Engineer: The target is a hemerythrin-like domain-containing protein from Alphaproteobacteria: MIIRTLRAQHRVLLDRASELAGLAGRVRVQDDALEADHIIGGMNALLVRHLQIEDEWLYPTLMKASEENLRTFATDSFEEMGGVLGAWQAYRREWSAETIHAHPERFARATRGIVEALALRVEREEDHLYPAMDSLMATQTEPDRTSAVA

The starting minibinder is: MAVVVTASLLSRVEDLAESGEASPEIVRAARAVRRLRREIPRSLRRPGGSSRGVRRAYRELERYKRELRRLLR

Co-folded model of the target and the binder:
Amino acid sequence: MIIRTLRAQHRVLLDRASELAGLAGRVRVQDDALEADHIIGGMNALLVRHLQIEDEWLYPTLMKASEENLRTFATDSFEEMGGVLGAWQAYRREWSAETIHAHPERFARATRGIVEALALRVEREEDHLYPAMDSLMATQTEPDRTSAVA
Amino acid sequence: MAVVVTASLLSRVEDLAESGEASPEIVRAARAVRRLRREIPRSLRRPGGSSRGVRRAYRELERYKRELRRLLR
Repeated sequence: MIIRTLRAQHRVLLDRASELAGLAGRVRVQDDALEADHIIGGMNALLVRHLQIEDEWLYPTLMKASEENLRTFATDSFEEMGGVLGAWQAYRREWSAETIHAHPERFARATRGIVEALALRVEREEDHLYPAMDSLMATQTEPDRTSAVA
Repeated sequence: MAVVVTASLLSRVEDLAESGEASPEIVRAARAVRRLRREIPRSLRRPGGSSRGVRRAYRELERYKRELRRLLR
């Protein structure tokens, strides 16, 4: 259930990120910058909550798994991608409607960077970490002998 | 959606294969991606397995994903 919710949130976040990236490439007038600022603000609550659930529950759970491969992979993943929340917060602090309008080419470049970082995190989570979490939870209830697990 | 997710890449390959438009190179890369995506979660749960082997498998998967994205542009 939780993983299904996180996957659904990925769909919303990637859709909004795609919309933002498209707009960032064509910012020309103040209204474009205001629209970009509105999209960034609208993404923030969902993205922050989503990443907090992962950072506080998903990754710590996987990093304590009994399987060394899973612990190591989750630890490496968190070291590589755990900075996305901080990067988003820094991006949001730098890019107001005023700064977007003043520096549209810098904004486009920064937006491509943060959207790519998000997309790569989503991909590793959906391909490997979410299935591993599902398997971990399922394995705790599955017997491998006729004499039931203690 | 403008952001590319691996699941949508594989769906595009299946569409091309059904129309006879998937090159041998695309088919080979997609097979490698499907196999590694399936195998890595199992390896992550295997007691006593080598973390270096899993890291290598993941790097290989990412290389094939990049190749597939390039071929499908």

Analyst: All structures and binding effects here are computed predictions, not measurements.

Engineer: The first candidate is Ile40Phe/Lys65Leu. The binder's Ile40 rests against target His128, and Lys65 grazes target Glu123. Is predicted binding tighter, looser or the same?

Analyst: Looser, with no reliable binding pose. Phenylalanine may crowd His128, and leucine offers a carboxylate no charge, but either change could be responsible. The starting design remains the parent.

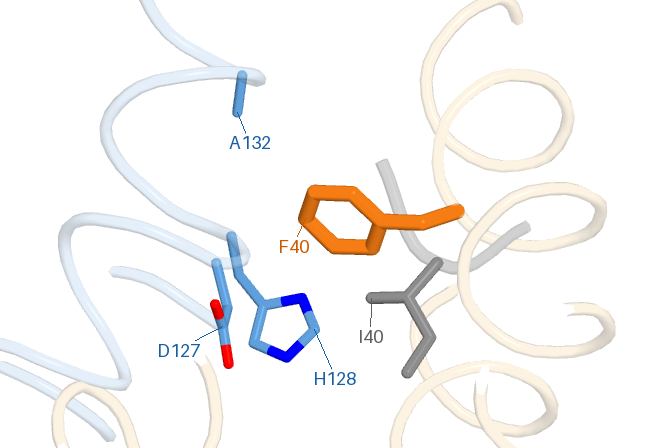
Ile40Phe near target Asp127, His128 and Ala132, with the old side chain gray, the new one orange and target residues blue. Dashes in these pictures mark polar contacts in a single prediction; the description keeps to bonds found in a majority of the models.

Engineer: Binder Leu61 skims target His128, and Glu62 sits near the like-charged target Glu123. Does Leu61Val/Glu62Arg make the modelled association less stable?

Analyst: Yes, and the pose becomes uncertain. Reversing the charge looks helpful, but any benefit is inseparable from shortening Leu61.

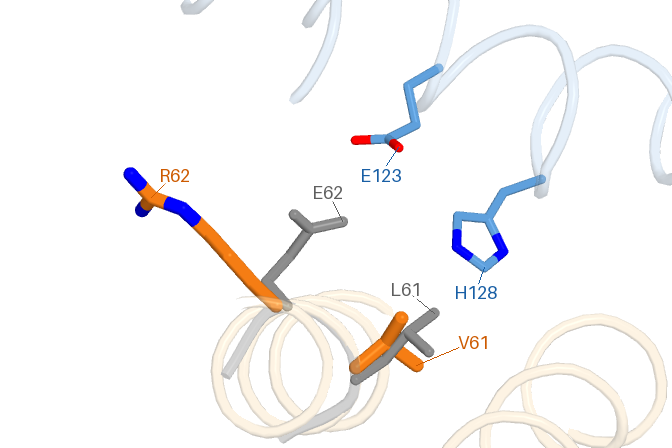
Leu61Val/Glu62Arg near target Glu123 and His128.

Engineer: Say we introduce Val3Glu/Leu44Ser. Val3 touches target Ala119, while Leu44 lies against target Asn69, Leu70 and Phe73. Predicted gain, loss or no real change?

Analyst: Loss, without a dependable pose. Both changes replace hydrophobic packing with polar groups, which probably suit those surfaces poorly.

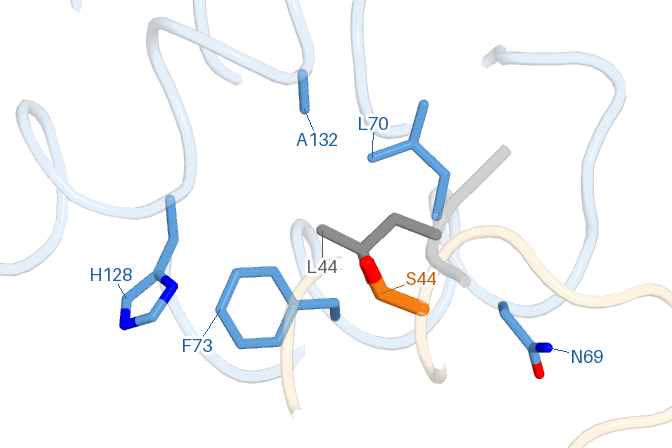
Leu44Ser near target Asn69, Leu70, Phe73, His128 and Ala132.

Engineer: Leu44Arg/Arg45Tyr alters that same leucine and its neighbor, which contacts target Ser135. What is the predicted verdict?

Analyst: Looser, and no convincing pose emerges. A charge beside the target's Leu70 and Phe73 could be costly, though the tyrosine may contribute.

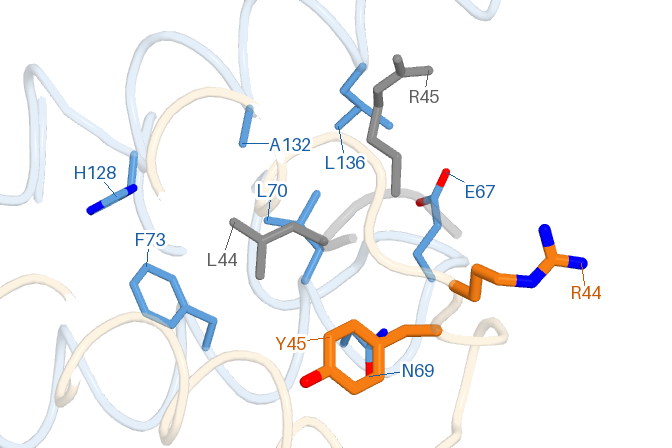
Leu44Arg/Arg45Tyr near target Asn69, Leu70, Phe73 and Leu136.

Engineer: Arg55 packs against target Thr72 and forms a salt bridge with target Asp76, while Lys65 brushes Glu123. Is Arg55Gln/Lys65Leu expected to destabilize the association?

Analyst: Yes, again leaving the pose unresolved. Both changes remove positive charge near acidic target residues, a plausible shared cause.

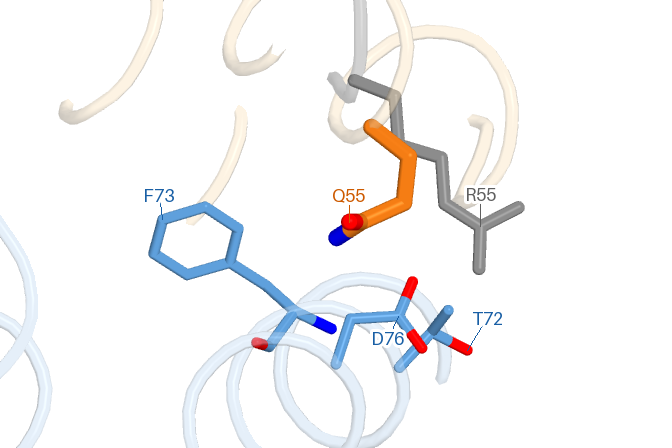
Arg55Gln near target Thr72, Phe73 and Asp76.

Engineer: Suppose we make Thr6Ser in the binder's first helix, where threonine packs and hydrogen-bonds with target Glu123. Gain, loss or little change in the prediction?

Analyst: A large gain, so this becomes the parent. Ser6 keeps a hydrogen bond to Glu123 and adds one involving the backbone. The pose shifts, bringing binder Val4 onto target Glu116 and Leu120, and Val5 onto Glu123, though some contacts with target Asn69 go. Dropping the methyl group may let this end settle closer.

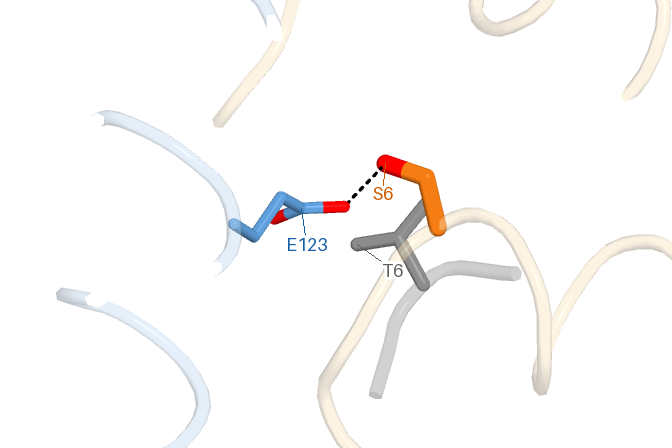
Thr6Ser beside target Glu123.

Engineer: Ser51, in the third helix, nestles against target Glu68, Asn69 and Thr72. Is Ser51Lys predicted to bind tighter, looser or the same?

Analyst: Much looser. Lysine touches Thr72 and makes a backbone hydrogen bond with Asn69, but forms no salt bridge with Glu68. Binder Gly48 and Arg55 lose contacts too, suggesting that a long side chain disturbs this close approach.

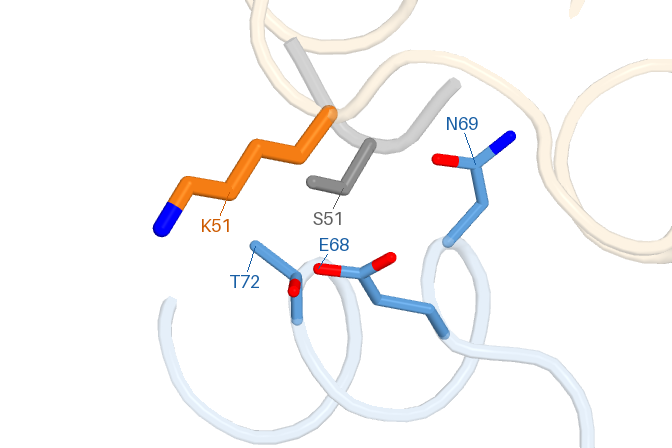
Ser51Lys near target Glu68, Asn69 and Thr72.

Engineer: Arg45 now only grazes target Ser135. Does Arg45Val make the computed association less stable?

Analyst: Yes, far less, with no trustworthy pose. So faint a contact doesn't explain that. Valine branches next to the backbone and favors helices poorly, so it may unsettle the end of the second helix.

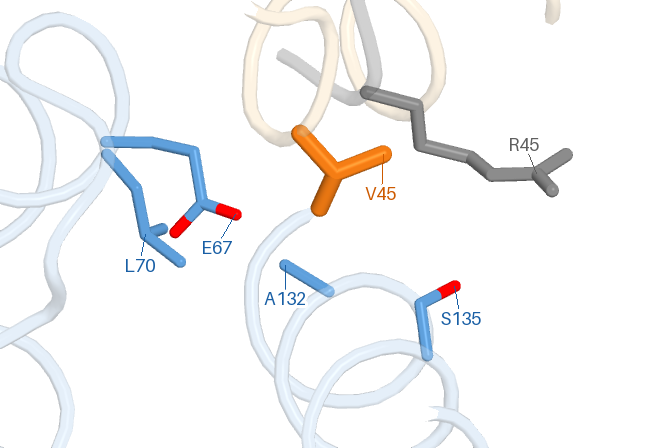
Arg45Val near target Glu67, Leu70, Ala132 and Ser135.

Engineer: Say we put in Val54Leu, where valine rests on target Phe73. Predicted gain, loss or neither?

Analyst: A large loss. Leucine reaches both Asn69 and Phe73, but binder Tyr58 comes off target His128. The extra bulk may pry the third helix out of position.

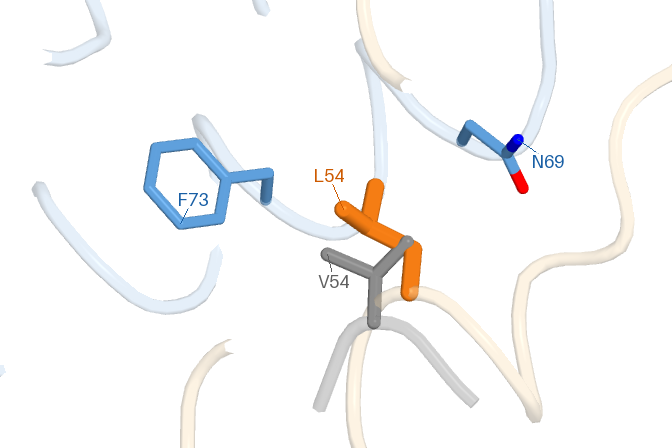
Val54Leu near target Asn69 and Phe73.

Engineer: Pro41 packs against target His128, which Leu61 only skims. What is the predicted verdict on Pro41Asn/Leu61Tyr?

Analyst: Tighter, and both changes join Thr6Ser in the parent. Asn41 hydrogen-bonds to the target's His128 and Asp127 backbone. Tyr61 packs against both residues and hydrogen-bonds to Asp127. The pose shifts, with binder Val3 engaging target Ser18 and Ala119 as Val4 lets go. Polar partners probably suit this patch, but neither change can take sole credit.

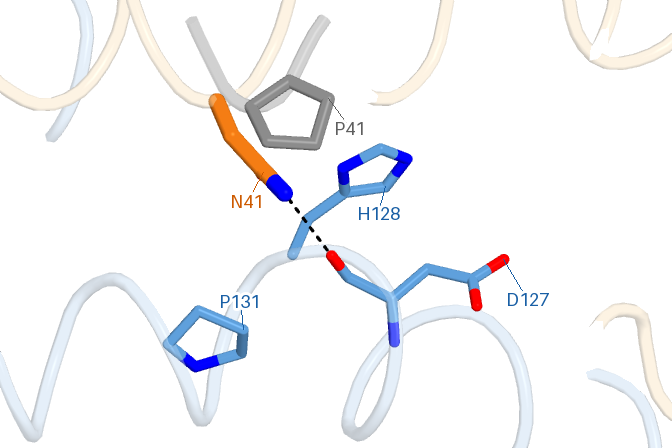
Pro41Asn near target Asp127, His128 and Pro131.

Engineer: In this parent, Arg45 leans on target Ser135. Does Arg45Leu reduce the complex's predicted stability?

Analyst: No, it is about the same, and the parent stays. Leucine keeps that contact, although binder Leu44 and Gly48 lose theirs with target Asn69. The charge seems dispensable. Leucine suits helices better than valine, which may explain the contrast, though their parents differ.

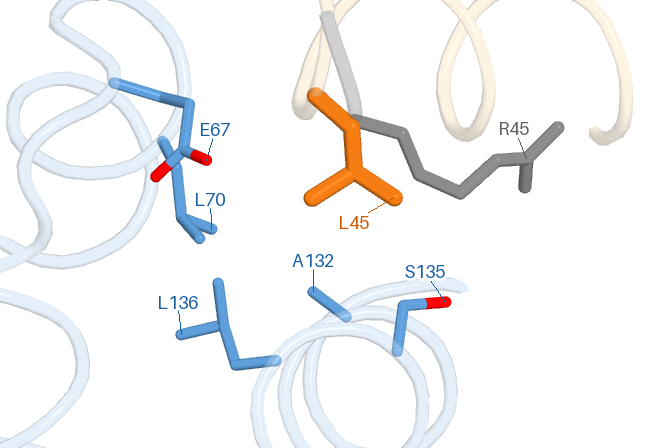
Arg45Leu near target Leu70, Ala132, Ser135 and Leu136.

Engineer: Ser51 now hydrogen-bonds with target Asn69 and Thr72. If we make Ser51Ala, is a gain, a loss or no real change expected?

Analyst: No real change, so serine stays. Alanine retains the backbone bond with Asn69 and the packing on Thr72. Small size apparently matters more than the hydroxyl.

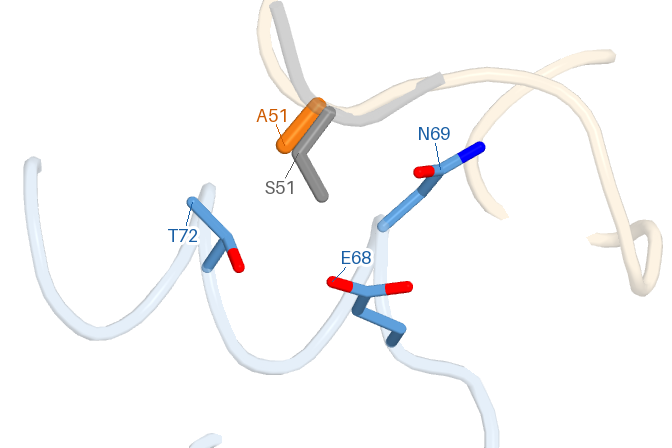
Ser51Ala near target Glu68, Asn69 and Thr72.

Engineer: Asn41 bonds to target Asp127 and His128. Tyr58 spans target Phe73, Arg124 and His128, hydrogen-bonding to Arg124. Is Asn41Tyr/Tyr58Leu modelled as tighter, looser or the same?

Analyst: Looser. Tyr41 turns to target Pro131 and Ser135, hydrogen-bonding to the serine, while Leu58 keeps only Phe73. Both positions abandon the area around His128, which likely outweighs the new contacts.

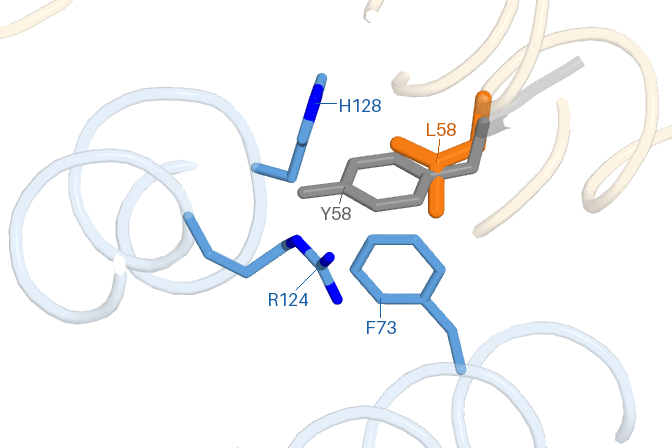
Tyr58Leu near target Phe73, Arg124 and His128.

Engineer: In the binder's loop, Arg46 brushes target Glu67 and Asn69, and Ser50 brushes Asn69. Is Arg46Glu/Ser50Met predicted to destabilize the association?

Analyst: Yes, greatly. The new side chains remain just as peripheral, so their contacts don't explain it. Binder Gly48 loses its backbone bond with Asn69, and Val3 and Val5 lose contacts. An altered loop shape or repulsion from Glu67 is possible.

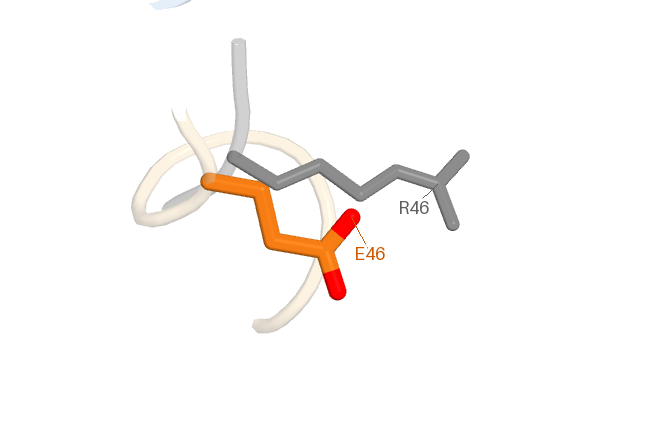
Arg46Glu, with no target residue close enough to be drawn.

Engineer: Say we make Lys65Glu, where lysine now forms salt bridges with target Glu123 and Asp127. Predicted gain, loss or no real change?

Analyst: A large loss. Glutamate still touches Glu123 but puts negative charge beside both carboxylates, and binder Ser6 loses its backbone bond with Glu123. Repulsion is the likely cause, and a need for positive charge would also fit the candidates carrying Lys65Leu.

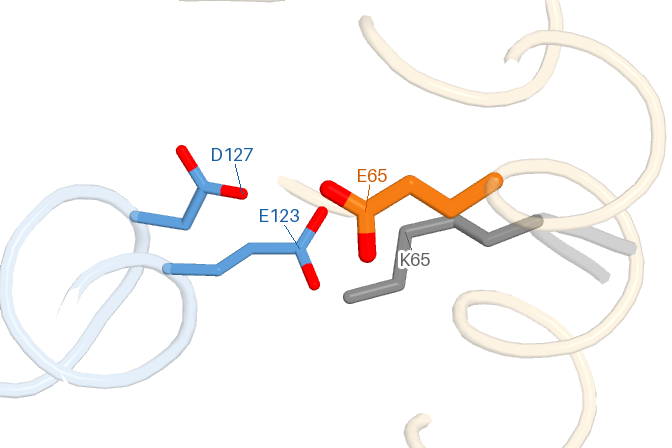
Lys65Glu near target Glu123 and Asp127.

Engineer: Val3 packs against target Ala119 and makes a backbone bond with Ser18, while Ser51 holds target Asn69 and Thr72. What is the predicted verdict on Val3His/Ser51Leu?

Analyst: Much looser. His3 finds no lasting contact, and Leu51 keeps only its packing on Thr72. Bulk at 51 may hurt, as it seemed to with lysine, but histidine could share the blame.

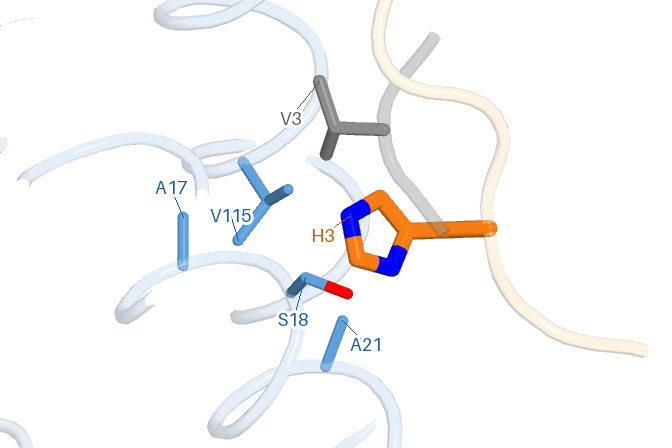
Val3His near target Ala17, Ser18, Ala21 and Val115.

Engineer: The binder's Arg69 forms a salt bridge with target Glu123. Does Arg69His make the modelled association less stable?

Analyst: Yes. Histidine makes no consistent target contact, probably because it is shorter and mostly uncharged. Binder Val3 also loses its bond with target Ser18, while gaining contact with Leu14.

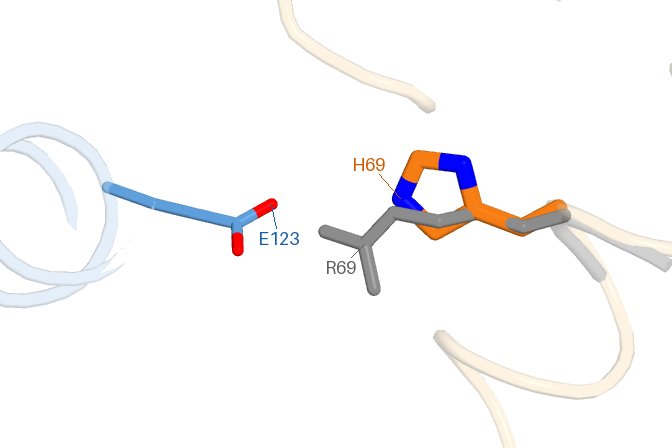
Arg69His near target Glu123.

Engineer: Which design comes out best, and what does this target want?

Analyst: The best carries Thr6Ser/Pro41Asn/Leu61Tyr, with a confidently modelled interface and far better predicted binding than the start: MAVVVSASLLSRVEDLAESGEASPEIVRAARAVRRLRREINRSLRRPGGSSRGVRRAYREYERYKRELRRLLR

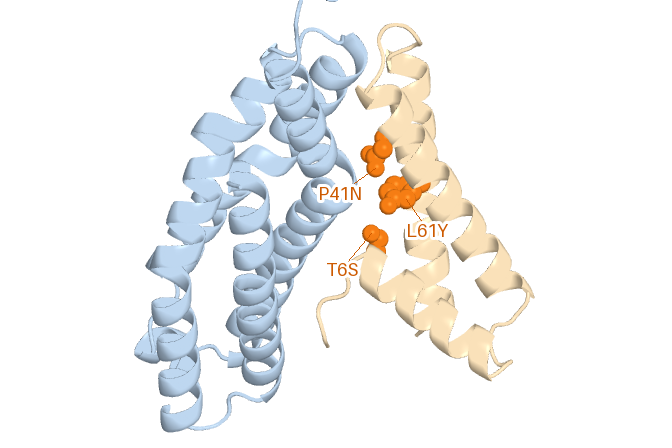
The final complex, with the target pale blue, the binder pale orange and the changed side chains as orange spheres.

Analyst: The predictions favor meeting the target's acidic Glu123 and Asp127 with serine at binder position 6 and long, positive side chains at 65 and 69. Around target Asp127 and His128, they favor the hydrogen-bonding pair Asn41 and Tyr61. Near target Asn69, Thr72 and Phe73, they favor a close fit, with serine or alanine at 51 and valine at 54.

Binder Val3, Ile40 and Leu44 supply hydrophobic packing, Arg55 pairs with target Asp76, and Tyr58 spans target Phe73 to His128. All look worth keeping, though their evidence comes from paired changes. Position 45 tolerates arginine or leucine. The predictions argue against valine there, extra bulk at 51 or 54, negative charge at 65, histidine at 69, and assuming that loop residues with faint contacts are free to change.